Engineer: The target is a DUF1016 N-terminal domain-containing protein from Thiotrichaceae.

Target sequence: MSDLINTELIQRIREIWESSRQQAIRSVNSAHVCANWLISKQIIQAEQGGEQRAEYGKALIVSISKTLTEEYGSGFSVSALKYMRLFFQTYPLLLTKSHALRDQLDKLNQSEWKTGLLHPHLSWTHYRTLLKVERQTARDFYEIETIRS

Starting minibinder: MLSEEQKEALKEMREFLKDFIKQLSKLSEIEDYFEENGDEKGAEKLEKLRTKLVKKLNKVFEKYEEFEEKLKNQ

This is the structural model for those sequences.
Amino acid sequence: MSDLINTELIQRIREIWESSRQQAIRSVNSAHVCANWLISKQIIQAEQGGEQRAEYGKALIVSISKTLTEEYGSGFSVSALKYMRLFFQTYPLLLTKSHALRDQLDKLNQSEWKTGLLHPHLSWTHYRTLLKVERQTARDFYEIETIRS
Amino acid sequence: MLSEEQKEALKEMREFLKDFIKQLSKLSEIEDYFEENGDEKGAEKLEKLRTKLVKKLNKVFEKYEEFEEKLKNQ
């Protein structure tokens, strides 16, 4: 009797702990994706507001990389910033500023999600992998199959 | 009309694509690990490998879509 009660209690505690860990991981992943999308948008807007030359865009990314790497370390290499810049170009509607999309992110309703929108199970690593997949239908397939697993 | 052999081949291609996508994601995680530990050369080598693999698989995905279209047109 007491051993069975202890086993059931431990199982309930384990489930609470693991569920809480997964929620925290998904929250960090979503914040990281949102940050990189917003950074991508800022880079694109700065390029559009500045000189209309390709060399301006290269100089901008190199300058950002140098400054942020000195301040924050890894994560802002030229390669990383090029992936971030590509992110907004590939997913221009990922985070709209509408309150409805923000509410969906906070509530996470699976029946309302569709490909090309932010999903809490997709991390920055998933999106970075997708940015080299040129076919939109292949990216959609990846998103759906990753969410289902 | 697709034969049973053709339907089985389509299923196998779909499962191959699902497995490959999982492996690309794992490769990307290893790239992140190298980057986080300061091994930028290792991360760059893995990123180049992943890019080559994605190019090869885009062609396989094209053939998968062609077979899938044939099924929908039956």
């Amino acid at each position: 009797m007491s051993d069975l009660i202890n086993t059931e209690l431990i199982q309930r505690i384990r489930e609470i702990w693991e569920s809480s860990r997964q929620q925290a991981i998904r929250s960090v992943n979503s914040a990281h994706v949102c940050a990189n999308w917003l950074i991508s948008k800022q880079i694109i807007q700065a390029e559009q507001g500045g000189e209309q030359r390709a060399e301006y865009g290269k100089a901008l990314i190199v300058s950002i990389s140098k400054t942020l790497t000195e301040e924050y370390g890894s994560g802002f290499s030229v390669s990383a910033l090029k992936y971030m810049r590509l992110f907004f170009q590939t997913y221009p509607l990922l985070l709209t500023k509408s309150h409805a999309l923000r509410d969906q992110l906070d509530k996470l309703n699976q029946s309302e999600w569709k490909t090309g929108l932010l999903h809490p199970h997709l991390s920055w690593t998933h999106y970075r992998t997708l940015l080299k997949v040129e076919r939109q239908t292949a990216r959609d397939f990846y998103e759906i199959e990753t969410i289902r697993s | 009309m697709l034969s049973e052999e053709q339907k089985e081949a389509l299923k196998e291609m779909r499962e191959f694509l699902k497995d490959f996508i999982k492996q690309l994601s794992k490769l990307s995680e290893i790239e992140d690990y190298f980057e986080e530990n300061g091994d930028e050369k290792g991360a760059e080598k893995l990123e180049k490998l992943r890019t080559k693999l994605v190019k090869k698989l885009n062609k396989v995905f094209e053939k998968y879509e062609e077979f899938e279209e044939k099924l929908k047109n039956q």

Every structure and binding outcome here is a computed prediction, and none has been measured.

What happens with E35K in the binder's first helix and E62R in its second?

Analyst: Predicted affinity falls sharply. Binder Glu35 lightly brushes target Ser74 and Ser77, and Glu62 rests against target Arg135, but the mutant has no reliable bound structure. Both mutations turn a negative charge positive near target arginines, so repulsion is plausible, though their effects cannot be separated. Neither is kept.

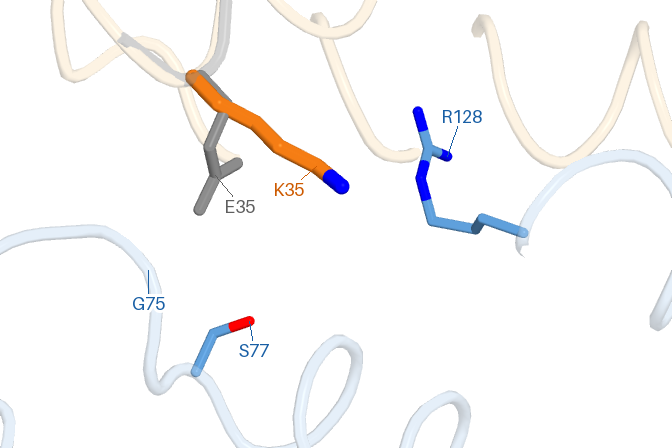
E35K is overlaid on the earlier pose near target Gly75, Ser77 and Arg128, with the old side chain gray, the new one orange and target residues blue. Dashes in these pictures mark polar contacts in a single prediction; the text follows the consensus of the predictions, so the two can differ.

Engineer: What about S28T, in the first helix?

Analyst: Predicted affinity increases. Binder Ser28 hydrogen-bonds to target Thr129 and, through the backbone, to Arg128. Threonine keeps the Thr129 bond and nestles against Thr125 and Arg128, probably helped by its extra methyl group. Elsewhere, binder Leu57 reaches target Tyr142, while Ile21 loses target Phe141 and Ser25 loses its bond to Tyr142. This mutant becomes the working design.

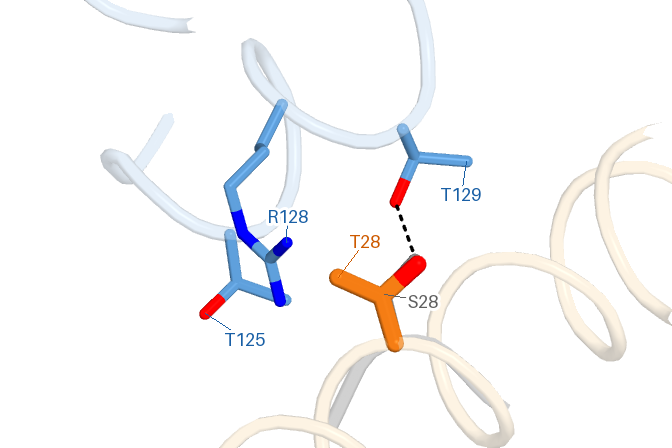
S28T is shown with target Thr125, Arg128 and Thr129.

Engineer: How does E35H fare in that same helix?

Analyst: The predicted effect is negative. In the working design, binder Glu35 hydrogen-bonds to target Ser77, whereas histidine makes no lasting contact. Losing that bond, along with a negative charge near target Arg128, may explain the decline. Glu35 stays.

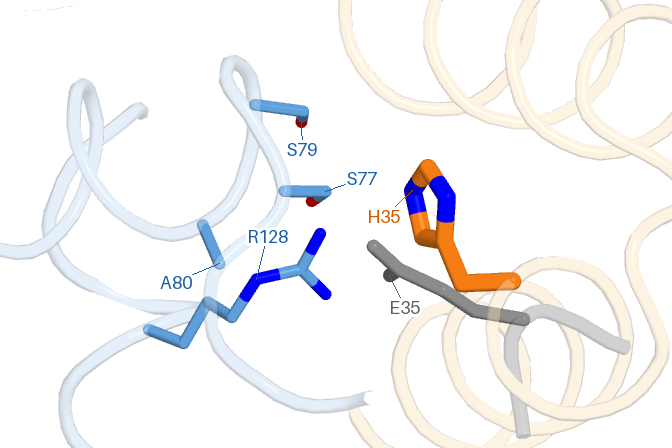
E35H is shown with target Ser77, Ser79, Ala80 and Arg128.

Engineer: And F61L with Y64V, both in the second helix?

Analyst: There is a large decrease in predicted affinity. Binder Phe61 lies against target Arg135, Thr137, Ala138 and Phe141, and Tyr64 also touches Phe141. With both rings replaced by smaller side chains, no convincing complex emerges. The patch may be left underfilled, but this pair cannot show which mutation matters more. Both are dropped.

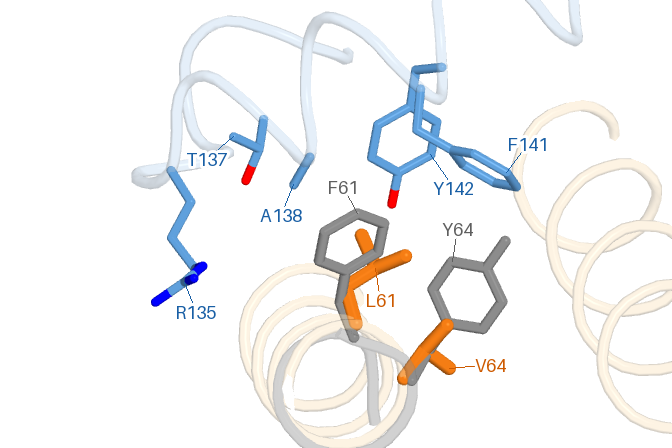
F61L and Y64V are shown with target Arg135, Thr137, Ala138, Phe141 and Tyr142.

Engineer: What does E31S do in the first helix?

Analyst: Predicted affinity drops steeply. Binder Glu31 forms a salt bridge, a pairing of opposite charges, with target Arg128. Serine is short and neutral, so it cannot replace that pairing, which may be why the mutant's placement becomes uncertain. Glu31 remains.

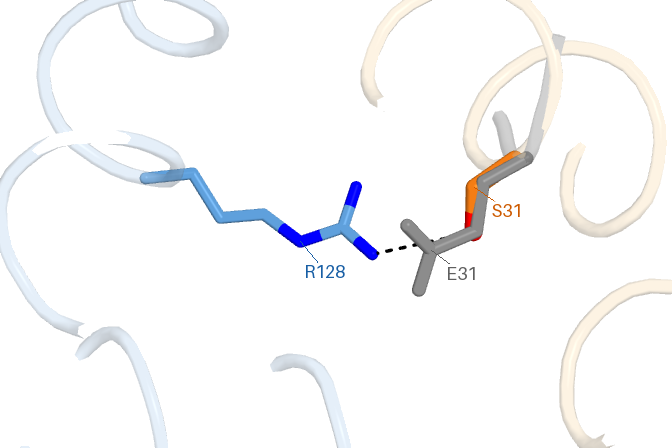
E31S is shown with target Arg128.

Engineer: How about L57I, in the second helix?

Analyst: Predicted affinity is essentially unchanged. Binder Leu57 sits against target Tyr142, which isoleucine, branching closer to the backbone, only grazes. Binder Leu24 gains contact with target Thr129, and target Lys132 trades contact with binder Val54 for closer contact with Glu47. These shifts may cancel out. The working design keeps leucine.

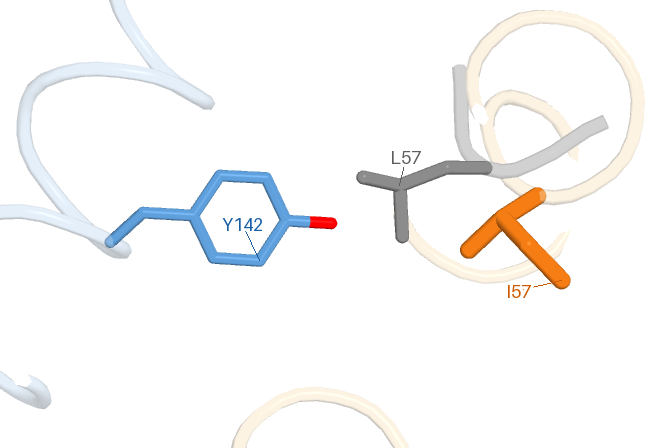
L57I is shown with target Tyr142.

Engineer: Back in the first helix, what comes of E31R?

Analyst: The predicted effect is strongly negative. The mutation replaces the binder's salt-bridge partner for target Arg128 with another positive charge, and no dependable binding arrangement is found. Repulsion could contribute, but serine also fares badly, so losing the acid may be enough. The mutant is set aside.

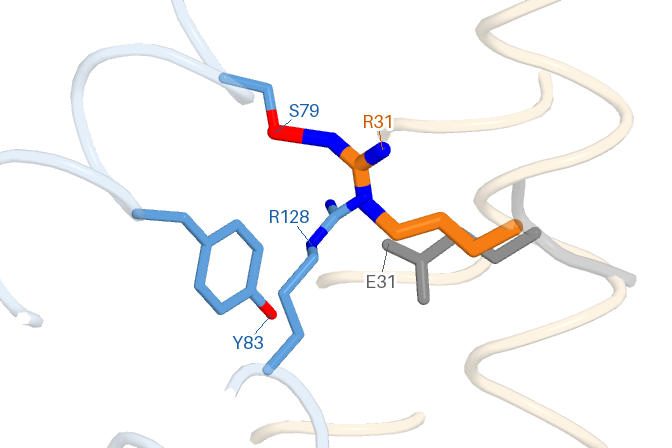
E31R is shown with target Ser79, Tyr83 and Arg128.

Engineer: What about I21A, midway along the first helix?

Analyst: Predicted affinity decreases greatly. Binder Ile21 presses against the ring of target Tyr142, while the alanine mutant cannot be placed with confidence. Alanine suits a helix well, so the likelier problem is the hydrophobic bulk it removes from the interface. Ile21 stays.

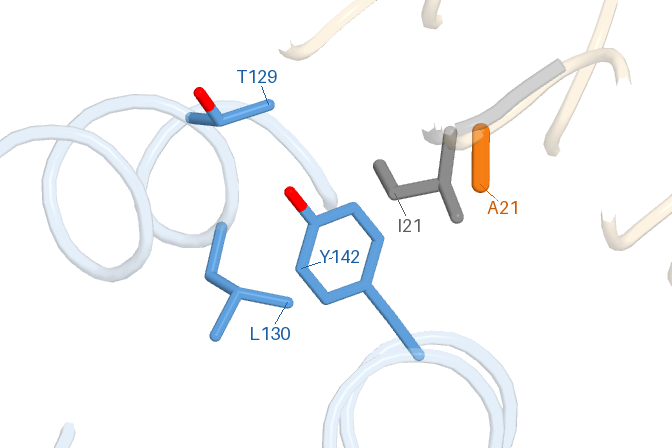
I21A is shown with target Thr129, Leu130 and Tyr142.

Engineer: And E31L, in the same helix?

Analyst: Predicted affinity again falls a long way. Leucine is close to glutamate in size but cannot form the salt bridge to target Arg128, and the complex is no longer well defined. Small polar, positive and hydrophobic replacements all do poorly, which points to a need for negative charge here. Glu31 is retained.

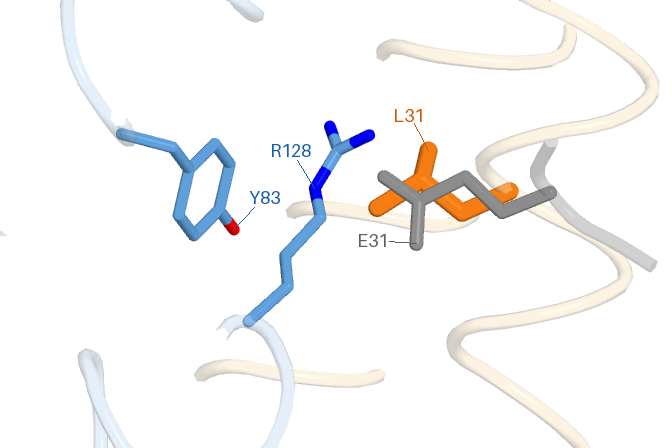
E31L is shown with target Tyr83 and Arg128.

Engineer: What happens with K18R in the first helix and V54S in the second?

Analyst: Predicted affinity rises. Binder Lys18 touches target Phe141 and forms a salt bridge with Glu145; arginine keeps the bridge but leaves Phe141. Binder Val54 touches target Lys132 and Val133, while serine keeps only Lys132, which binder Thr51 now also reaches. These contacts do not clearly explain the gain, and neither mutation can take sole credit. Both enter the working design.

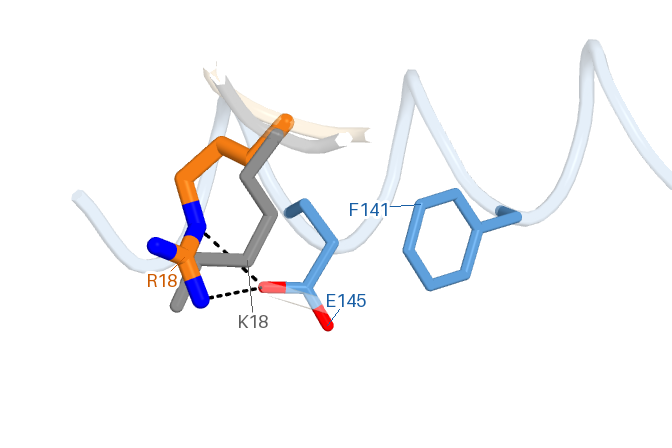
K18R is shown with target Phe141 and Glu145.

Engineer: What does D32L do, in the first helix?

Analyst: The predicted effect is positive. Binder Asp32 gives up its salt bridge with target Arg128, and leucine settles against Trp124, Thr125 and Arg128. Binder Glu35 now bridges to Arg128 and touches target Ala80, and Glu36 gains a backbone hydrogen bond to target Ser74, although Thr51 loses target Lys132. The likely benefit is that leucine covers nonpolar surface while a neighboring acid takes over the charge pairing. Leu32 joins the working design.

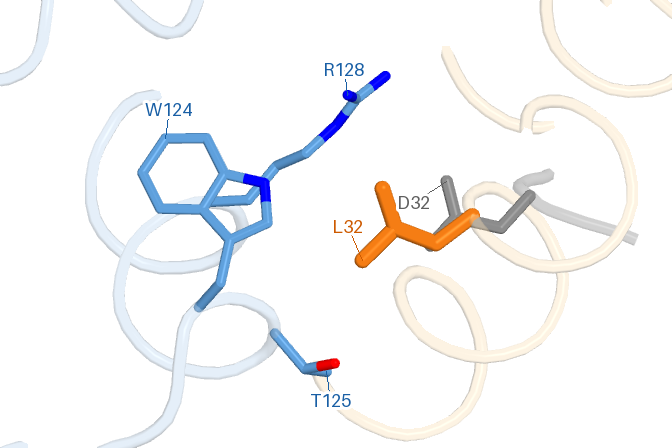
D32L is shown with target Trp124, Thr125 and Arg128.

Engineer: How does E35R fare, one turn further along?

Analyst: Predicted affinity decreases sharply. Binder Glu35 now contacts target Ala80 and pairs with Arg128, whereas the arginine mutant yields no trustworthy complex. It probably turns attraction into repulsion. Together with the histidine result, this suggests that the position favors an acid, and Glu35 stays.

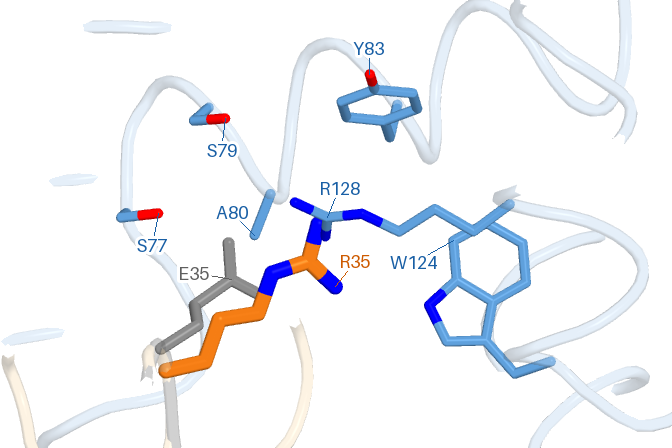
E35R is overlaid on the earlier pose near target Ser77, Ser79, Ala80, Tyr83, Trp124 and Arg128.

Engineer: What about L17K and E29Y, both in the first helix?

Analyst: The pair has a large negative predicted effect. Binder Leu17 leans on target Phe141, and Glu29 only skims target Thr125; the mutant has no settled position on the target. Lysine may put a charge into a hydrophobic contact, or tyrosine may crowd Thr125, but the causes cannot be told apart. Neither is carried forward.

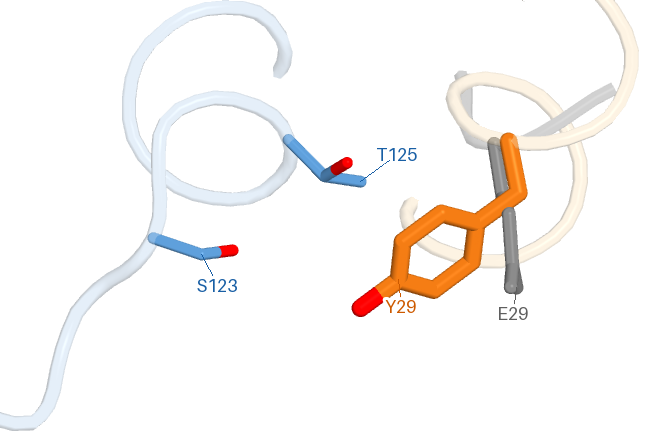
E29Y is overlaid on the earlier pose near target Ser123 and Thr125.

Engineer: And L2K, in the loop at the binder's start?

Analyst: Predicted affinity holds steady. Neither leucine nor lysine makes a persistent target contact, which probably explains the tolerance. Further away, binder Leu57 loses target Val133 and Phe61 loses target Arg135, without evident cost. The working design stays as it is.

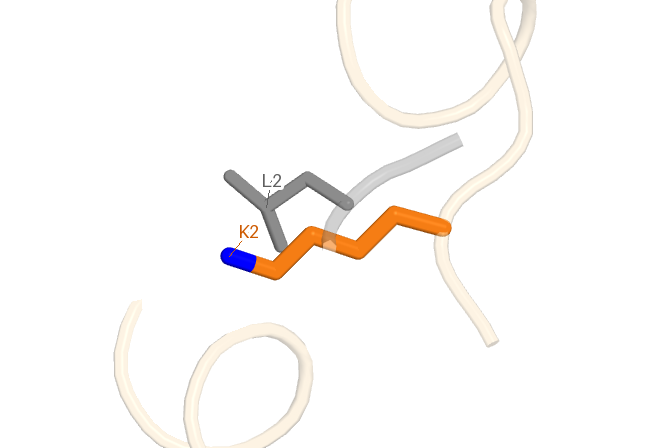
L2K is shown with no target residue close enough to draw.

Engineer: What does Y64F do in the second helix?

Analyst: The predicted effect is neutral. Binder Tyr64 has no consistent target contact in the current working design, and phenylalanine has none either. The hydroxyl seems dispensable, though this says nothing about removing the ring. Tyr64 is kept.

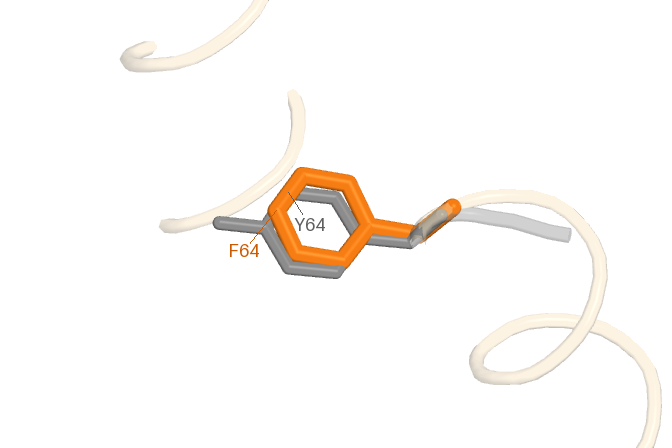
Y64F is shown with no target residue close enough to draw.

Engineer: How about R18L, in the first helix?

Analyst: Predicted affinity stays about level. Binder Arg18 forms a salt bridge with target Glu145, while leucine simply rests against Glu145 and Phe141. Binder Arg14 picks up the bridge, and Leu17 loses contact with Phe141. Neighbors appear able to exchange these roles, so position 18 need not be charged. Arg18 nevertheless remains.

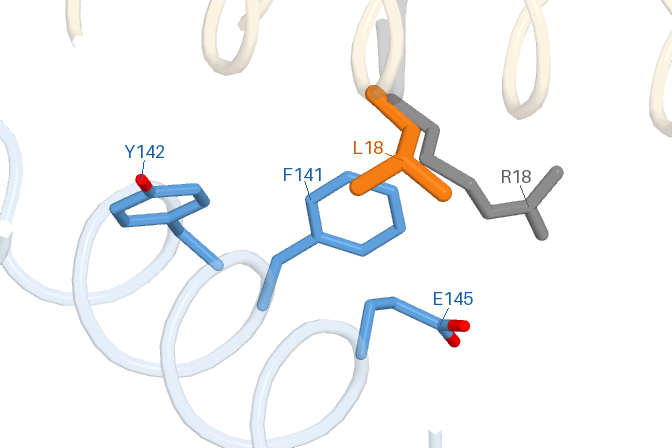
R18L is shown with target Phe141, Tyr142 and Glu145.

Engineer: What comes of S25N, further along that helix?

Analyst: There is little change in predicted affinity. Binder Ser25 hydrogen-bonds to target Tyr142. Asparagine keeps that bond and adds another to Thr129, while binder Glu29 moves against target Thr125. The added bond may only repay the cost of taking the amide out of water. Ser25 stays.

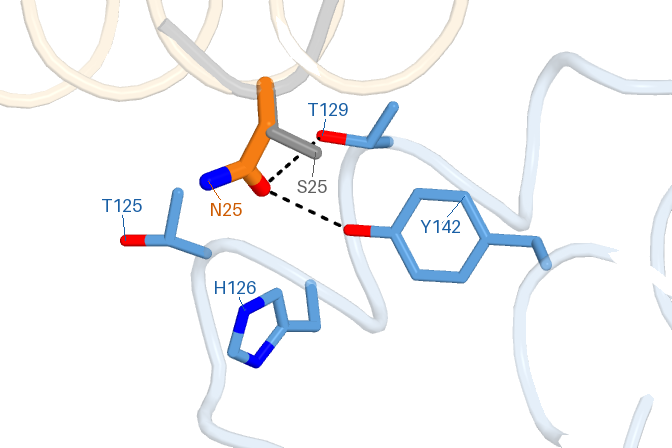
S25N is shown with target Thr125, His126, Thr129 and Tyr142.

Engineer: And L2K in the opening loop, combined with S54V in the second helix?

Analyst: Predicted affinity is much the same. Binder position 2 still has no steady target contact, and Val54 adds target Val133 to the Lys132 contact that serine makes. Binder Leu57 shifts from target Val133 to Tyr142 and Tyr64 reaches target Phe141, while Ile21 loses Phe141 and Ser25 loses its Tyr142 bond. Since L2K alone is neutral, serine and valine seem about equally suitable at 54. Neither mutation is adopted.

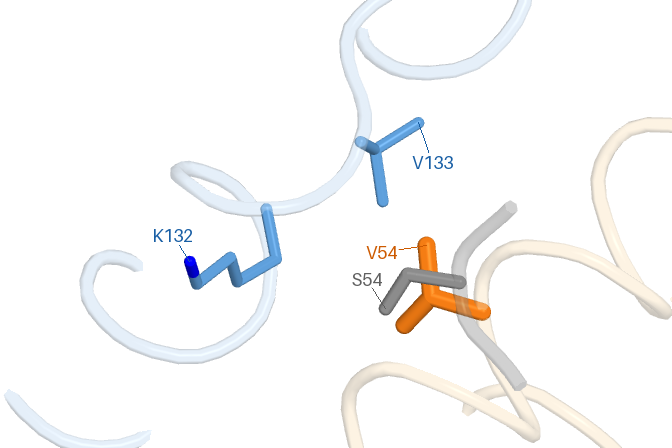
S54V is shown with target Lys132 and Val133.

Engineer: Which design is best overall?

Analyst: The working design carrying K18R, S28T, D32L and V54S. Its predicted affinity is far higher than the starting design's, and its interface is modelled with confidence.

Final sequence: MLSEEQKEALKEMREFLRDFIKQLSKLTEIELYFEENGDEKGAEKLEKLRTKLSKKLNKVFEKYEEFEEKLKNQ

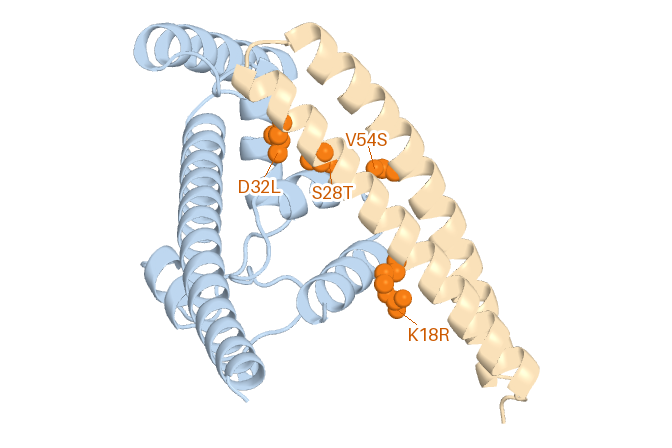
The final complex shows the target in pale blue, the binder in pale orange and the side chains that differ from the start as orange spheres.

Engineer: What does this target want from a binder?

Analyst: The predictions favor acids at binder positions 31 and 35, facing target Arg128. Beside them, they favor nonpolar contact: leucine at 32 against target Trp124 and Thr125, and threonine at 28, which adds a methyl group while still bonding to target Thr129.

Around target Phe141 and Tyr142, they favor hydrophobic bulk, most clearly binder Ile21. Leu17 and Phe61 also cover this patch, though each is changed only as part of a pair. In the modelled complex, binder Glu47 and Glu65 pair with target Lys132 and Arg135, but their importance is untested. Binder positions 2, 18, 25, 54, 57 and 64 tolerate the alternatives tried, apart from the unresolved Y64V.

The predictions argue against removing the acid at 31 or 35, placing positive charge at either, or shrinking Ile21.